The target is a MarR family winged helix-turn-helix transcriptional regulator from Geothrix.

Target sequence: MSSANPAPSPRRRGQPDATPLLGALLRLAHQAMSQELARWLVESGYVDLQPAHSAAIQALWTEPGGARLTTLARKARMTKQSMGALVEHLGRAGYVERVEDPEDRRASLVRLTARGQAYTREVRAFVRRVEADWAKRVGAQRMRDLRETLALLVAEQA

Starting minibinder sequence: METEEERLFVRALSLAFFIQTFMFYTDDDDAGDEEFSRAVELGLEAAEEAEEEGRRLWRRYLG

A model of the two together, with the target as the first chain:
């Protein structure tokens, strides 16, 4: 078997520099993932939500029986007045409902509706699906290696 | 000039930044209240950054 060496590579004399800067690659990759999620949010009809609305829904995700407005405000680090406005919007949009507090009939709890629960489930699933699609495209091992490498870099070697 | 479409794109991108940042800090269900509150705070900060980025991307994406 001849292991004929290829002709001397021109790399010694002005090799093509095809390697993009890492920062540019990271920015473009993040941009691509963010655009896929943004398109899906539009197509799914979740654009009646702003980030603060999503924070309120996520705070309720761990409160299956519902939560007082003050509890939601504390968990999201918002004022009660701000959380009240968010909950009013979410109620009109069908993501939450108010129910009577069984321990104090003069108070109410805010609880996720089926749509609020679906939002949380579907968003989490879609984010993971984008990552799985990328893994299928580049190979699962490469994706694992990439994730592990990025995790090391962002840990700042502390 | 389609300001409504731009507004929807910017809103969706802002929400996307929130979600990705929030899930980085709360990838599973075992986050405590303090971790949850921090993740919300960081996610909202990321969403604010995305508003300027979203307008730039919209102009470039459509131009």

All structures here are computer models, and each effect on binding is predicted from them rather than measured.

## Variant 1: F18W and L44I

F18W in the binder's first helix and L44I in its second give a poorer predicted binder than the starting design, our initial reference. W18 keeps the phenylalanine's contacts with target P51, S54 and A55 and adds Q58, while I44 loses most of the leucine's packing on target P51. The larger ring may fit awkwardly, or the lost packing may matter; the pair does not separate these possibilities.

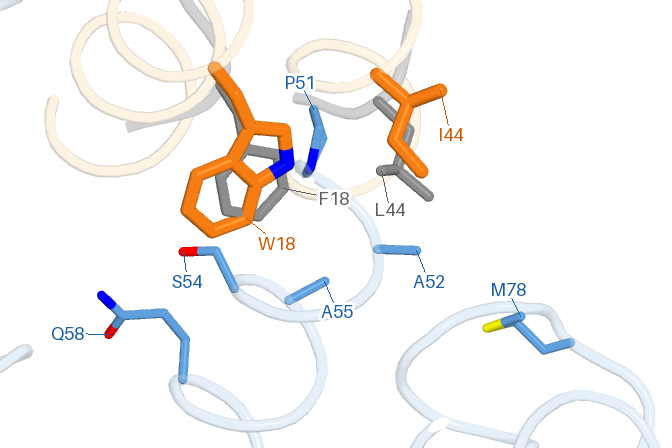
F18W and L44I near target P51, S54, A55 and Q58, with old side chains gray, new ones orange and target residues blue. Throughout, dashed lines are the polar contacts of just the one model drawn; some don't hold up in repeat predictions, and the text doesn't count them.

## Variant 2: L13Y and F17S

With L13Y and F17S, both in the first helix, the modelled interaction gets much weaker. In the reference, L13 lies against target S34, and F17 against target H30 and S34. The variant cannot be placed reliably on the target, so there are no new contacts to explain the drop.

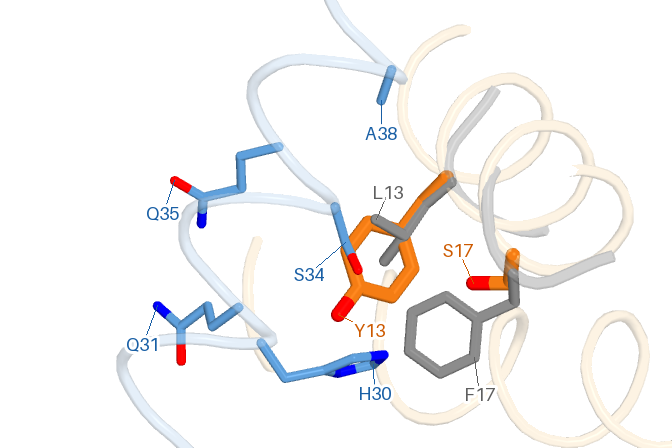
L13Y and F17S laid onto the reference pose, near target H30, S34, Q35 and A38.

## Variant 3: I19Y and S37W

The predicted effect of I19Y in the first helix and S37W in the second is strongly negative. Binder I19 sits among the hydrophobic target residues L37, L41 and V123, while binder S37 hydrogen-bonds to the backbone of target K75 and touches R77. Both replacements are bulkier, and tryptophan lacks serine's hydroxyl. Crowding is plausible, although the variant has no dependable pose in which to check it.

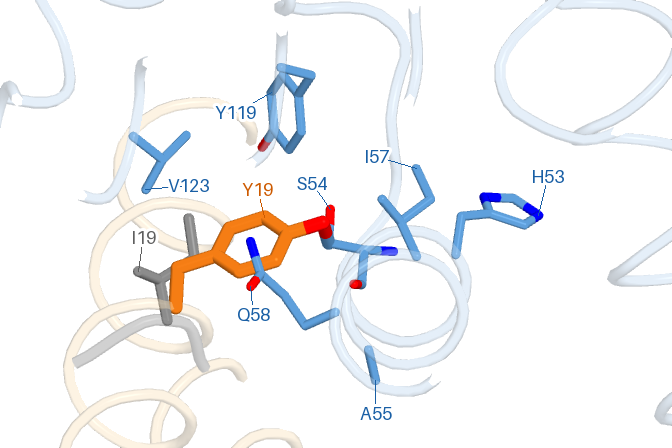
I19Y with target residues including S54, I57, Q58, Y119 and V123.

## Variant 4: F17N and Q20L

Combining F17N and Q20L in the first helix yields a better predicted binder. N17 only grazes target H30 and S34, where the phenylalanine rests. Binder Q20 hydrogen-bonds to target S34 and touches L37; leucine gives up that bond but nestles among target H30, M33, S34, L37 and V127. A nonpolar side chain probably suits this largely hydrophobic patch, though neither substitution is tested alone. Both are carried forward in the new reference.

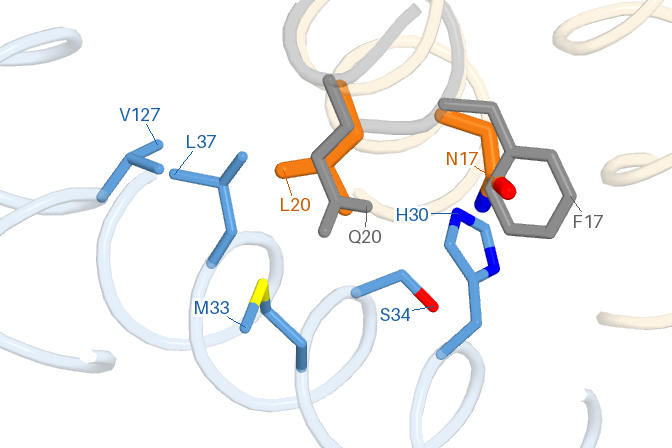
Q20L and F17N beside target H30, M33, S34, L37 and V127.

## Variant 5: L15I and L44W

The modelled interaction weakens with L15I in the first helix and L44W in the second. I15 retains the leucine's contacts with target L41 and L49 and adds Q50 and P51, while W44 meets target P51 and A52 as L44 does. Nearby, binder I19 loses touch with target L41, suggesting that the new shapes disturb the hydrophobic fit.

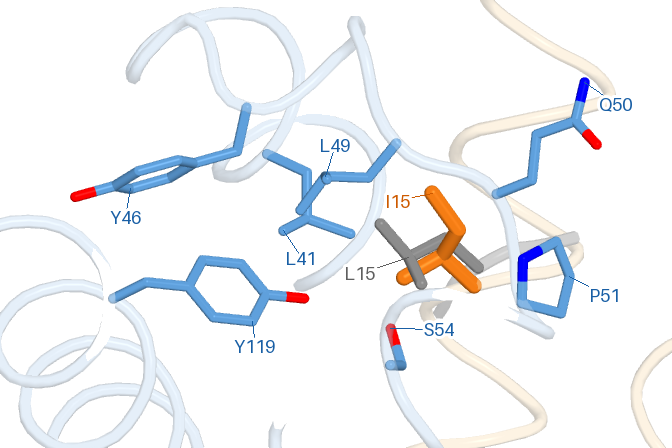
L15I amid target L41, Y46, L49, Q50 and P51.

## Variant 6: A16K and F36N

A16K and F36N together make a far poorer predicted binder. In the reference, A16 on the first helix tucks against target S34, L37 and A38, and F36 on the second covers target Q58, A59 and K75. No trustworthy pose emerges for the variant. A likely difficulty is fitting a long, charged lysine into the space of a methyl group, though the asparagine may also contribute.

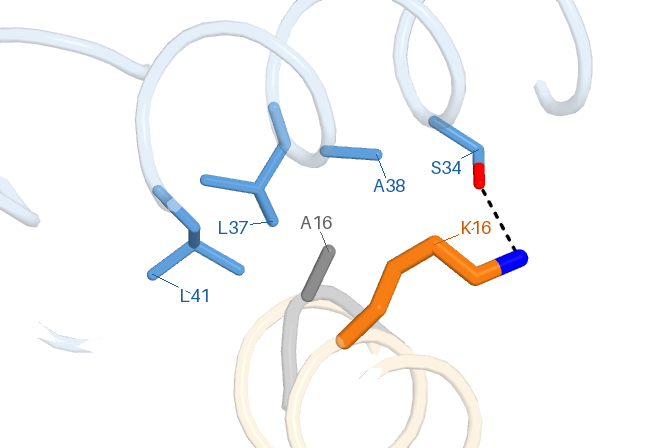
A16K facing target S34, L37, A38 and L41.

## Variant 7: L8D

L8D, early in the first helix, leaves predicted binding about the same. The leucine touches target V42 and V47, whereas aspartate reaches only V47. This hydrophobic contact seems to contribute little, and the reference keeps L8.

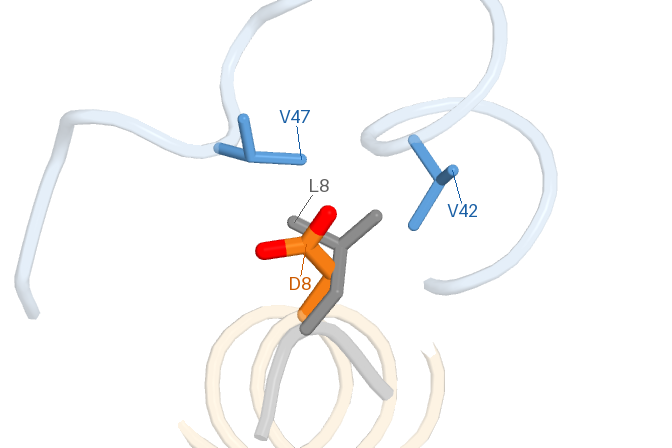
L8D next to target V42 and V47.

## Variant 8: R11L

The predicted effect of R11L in the first helix is neutral. Arginine donates a hydrogen bond to the backbone of V47 in a target loop; leucine instead rests against target V47 and Q50. Either the packing compensates or the bond is worth little. R11 stays.

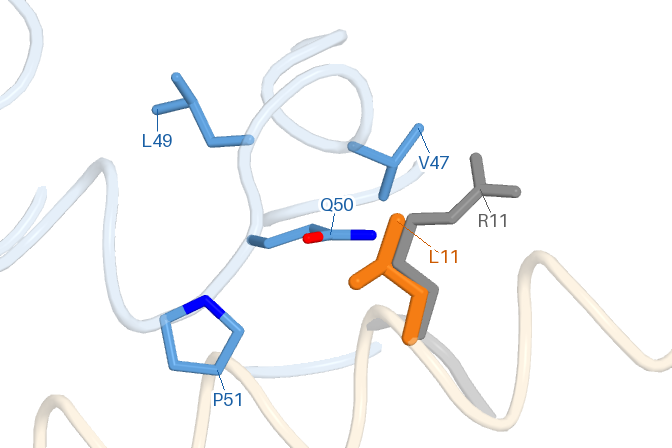
R11L alongside target V47, L49, Q50 and P51.

## Variant 9: S14Y

S14Y, also in the first helix, makes the modelled interaction much weaker. Serine hardly reaches target P51, while tyrosine presses against it, and binder A47 on the second helix loses its own contact with that proline. The ring may disrupt how the helices sit around P51, although the contact changes look modest for so large an effect.

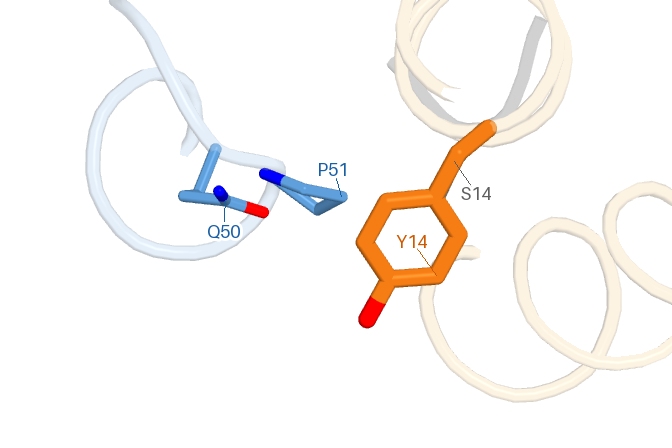
S14Y near target Q50 and P51.

## Variant 10: L13Y

On its own, L13Y has a positive predicted effect and joins the reference. Tyrosine meets the same target residues as leucine, S34, Q35 and A38, so its broad ring may simply cover this helical surface better. Variant 2 also contains L13Y, which casts suspicion on F17S there. That comparison is imperfect, because the binders also differ at position 20.

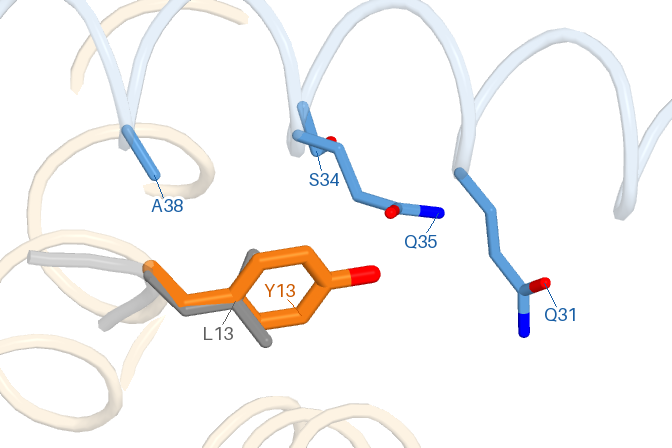
L13Y beside target Q31, S34, Q35 and A38.

## Variant 11: E41S and R60K

Predicted binding is essentially unchanged by E41S and R60K in the second helix, and neither is kept. Serine gives up the glutamate's salt bridge to target R77, while binder position 60 has no consistent partner with either side chain. The bridge appears dispensable, perhaps because binder E34 also pairs with R77.

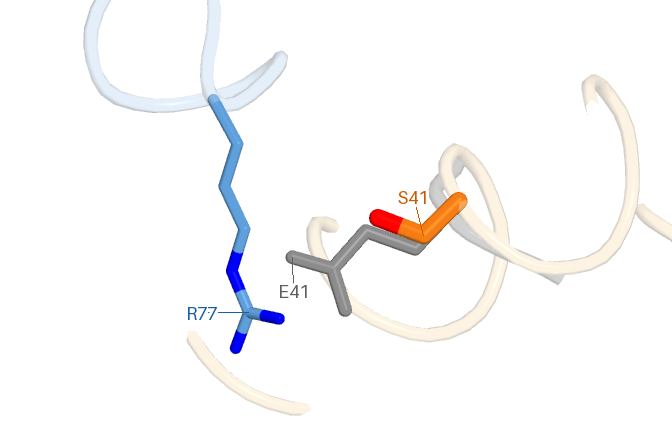
E41S and target R77.

## Variant 12: Y13T

The Y13T variant is a poorer predicted binder. Tyrosine spans target S34, Q35 and A38, but the short threonine only brushes A38. This supports the idea that binder position 13 needs enough bulk to cover the target helix.

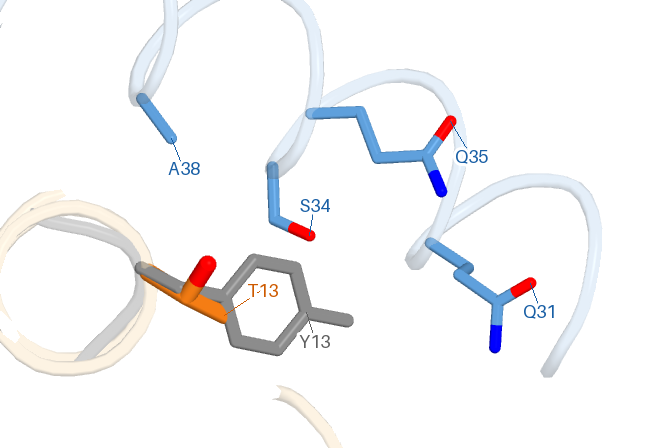
Y13T opposite target Q31, S34, Q35 and A38.

## Variant 13: E41P

E41P makes little difference to the modelled interaction and is not retained. Proline leans on target R77, which loses its salt bridges to both binder E41 and E34. Meanwhile, the backbone of binder S37 gains a hydrogen bond to R77, and binder D33 pairs with target K75. These gains may offset the losses, though proline is usually costly within a helix.

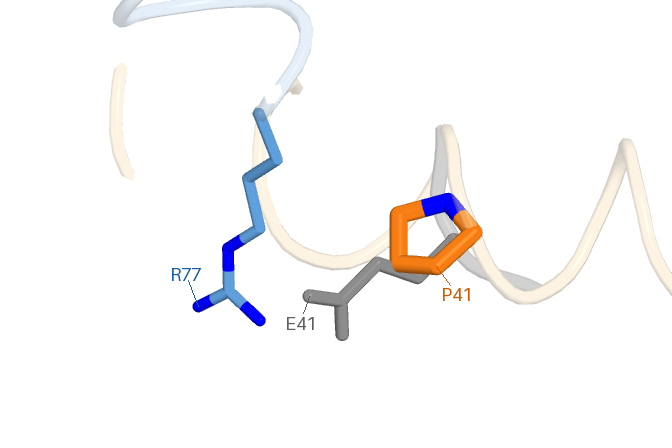
E41P next to target R77.

## Variant 14: D28Y

D28Y, in the loop between the binder's helices, has no appreciable predicted effect. Aspartate makes only glancing contact with target R124, and tyrosine finds no lasting partner, as might be expected at the edge of an interface. The reference keeps D28.

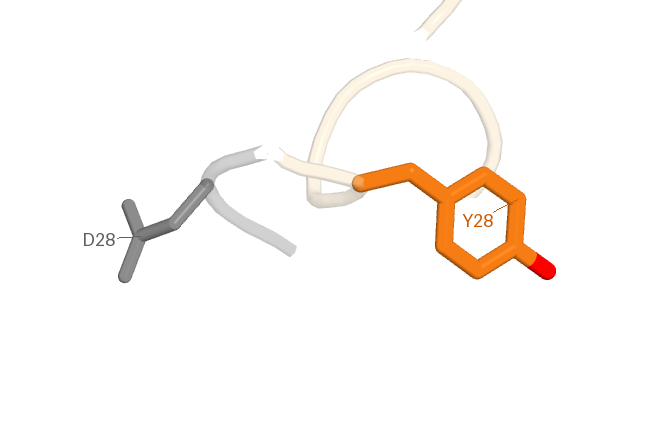
D28Y with the old binder laid onto the new pose and no target residue near enough to draw.

## Variant 15: D28Y and F36T

Pairing D28Y with F36T leaves predicted binding level with the reference, which stays as it is. Threonine keeps the phenylalanine's contact with target K75 but loses Q58 and A59. This time Y28 reaches target W61, T120 and R124, and binder D33 gains a salt bridge to target K75 while nearing the like-charged E63. The F36 ring is thus replaceable here, possibly because new contacts make up for it.

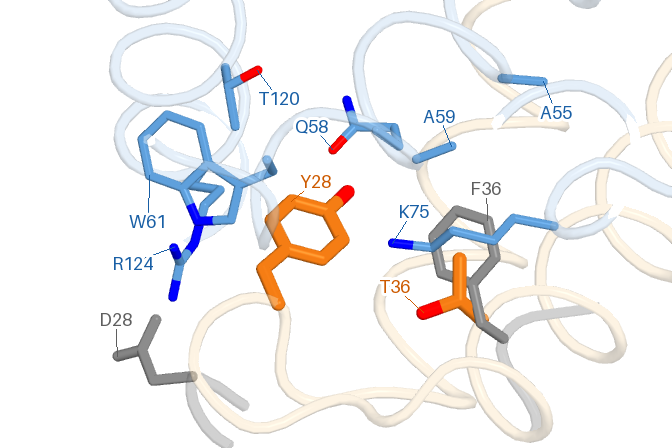
F36T and D28Y with target Q58, A59, W61, K75, T120 and R124.

## Variant 16: L62K

With L62K, at the end of the second helix, the modelled interaction holds steady. Leucine scarcely reaches target Q35 and lysine makes no persistent contact, so little seems to be at stake. L62 remains.

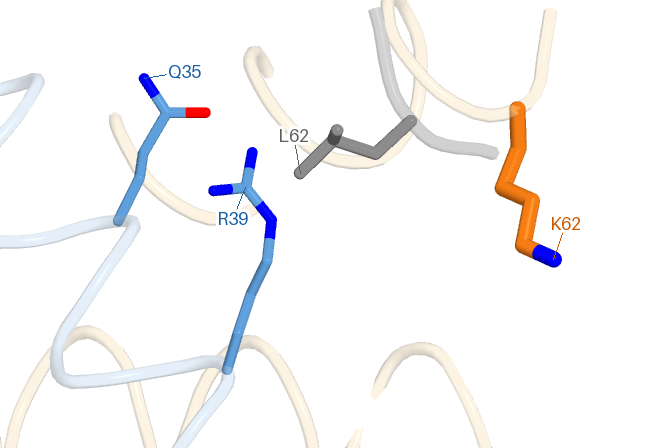
L62K near target Q35 and R39.

## Variant 17: Y13M and N17R

The predicted effect of Y13M with N17R is negative. Methionine touches target S34, Q35 and A38 just as tyrosine does. Arginine reaches farther than asparagine, lying against target H30 and hydrogen-bonding to S34. Elsewhere, binder E34 loses its salt bridge to target R77, and binder E53 its hydrogen bond to target Q31. Losing the ring would fit the other results at position 13, but the arginine may share responsibility.

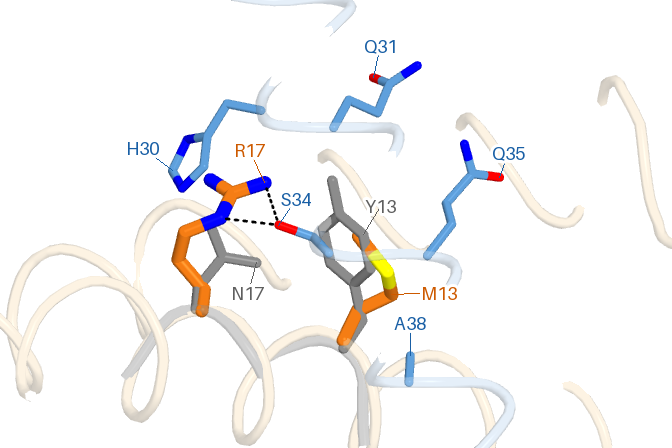
Y13M and N17R along target H30, Q31, S34, Q35 and A38.

## Variant 18: R11Q and D33E

R11Q in the first helix and D33E in the second give a comparable predicted binder, and neither is adopted. Glutamine preserves the hydrogen bond to the backbone of target V47 and adds one to that of L49, while losing the packing on Q50. Glutamate maintains the salt bridge to target R74 and also touches K75. Each replacement conserves the main polar interaction, which probably explains the tie.

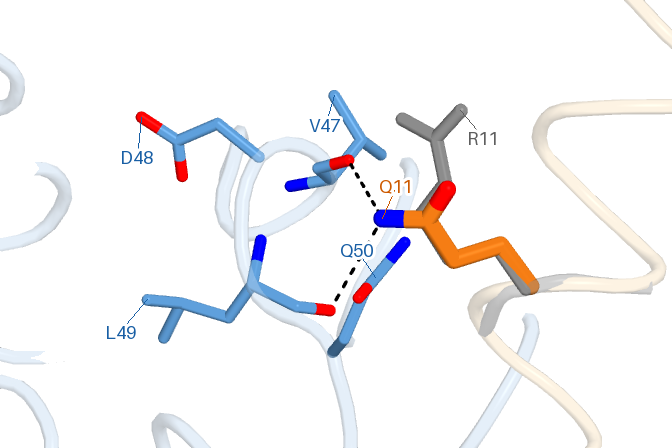
R11Q beside target V47, D48, L49 and Q50.

## What the target wants from a binder

The best design is variant 10, which carries L13Y, F17N and Q20L and is a far better predicted binder than the start.

Final sequence: METEEERLFVRAYSLANFILTFMFYTDDDDAGDEEFSRAVELGLEAAEEAEEEGRRLWRRYLG

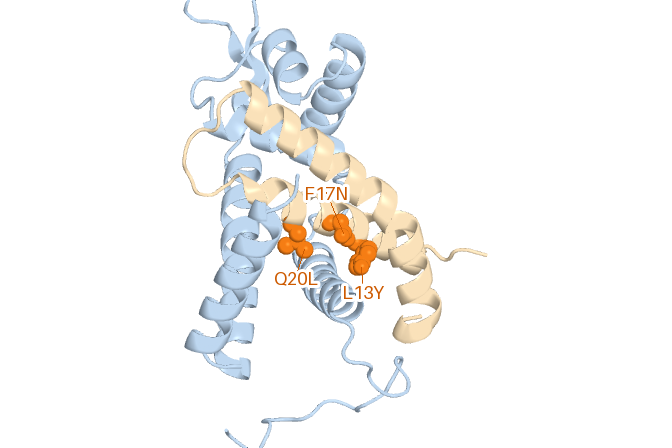
The final complex, with the target pale blue, the binder pale orange and side chains that differ from the start as orange spheres.

The predictions favor a hydrophobic face on the binder's first helix. Binder L15, I19, L20 and M23 cover a surface that includes target M33, L37, L41, L49, V123 and V127, with the small A16 fitted close against the target helix. Leucine at binder position 20 is favored together with asparagine at 17. At position 13, tyrosine does better than leucine or threonine across target S34, Q35 and A38.

Binder F18, L44 and A47 gather around target P51. Farther along, binder F36 and V40 supply packing, S37 bonds to the backbone of target K75, and the acidic D33, E34, E41 and E53 meet target arginines. The models tolerate the substitutions tried at binder positions 8, 11, 28, 33, 41, 60 and 62, as well as F36T alongside D28Y.

The predictions most clearly disfavor tyrosine in place of the small binder S14, and a short threonine at position 13. Paired substitutions also argue, less directly, against lysine at 16 and larger aromatic rings at 18, 19, 37 and 44. Overall, they favor broad coverage at position 13 and close nonpolar packing, without extra bulk, at the center of the interface.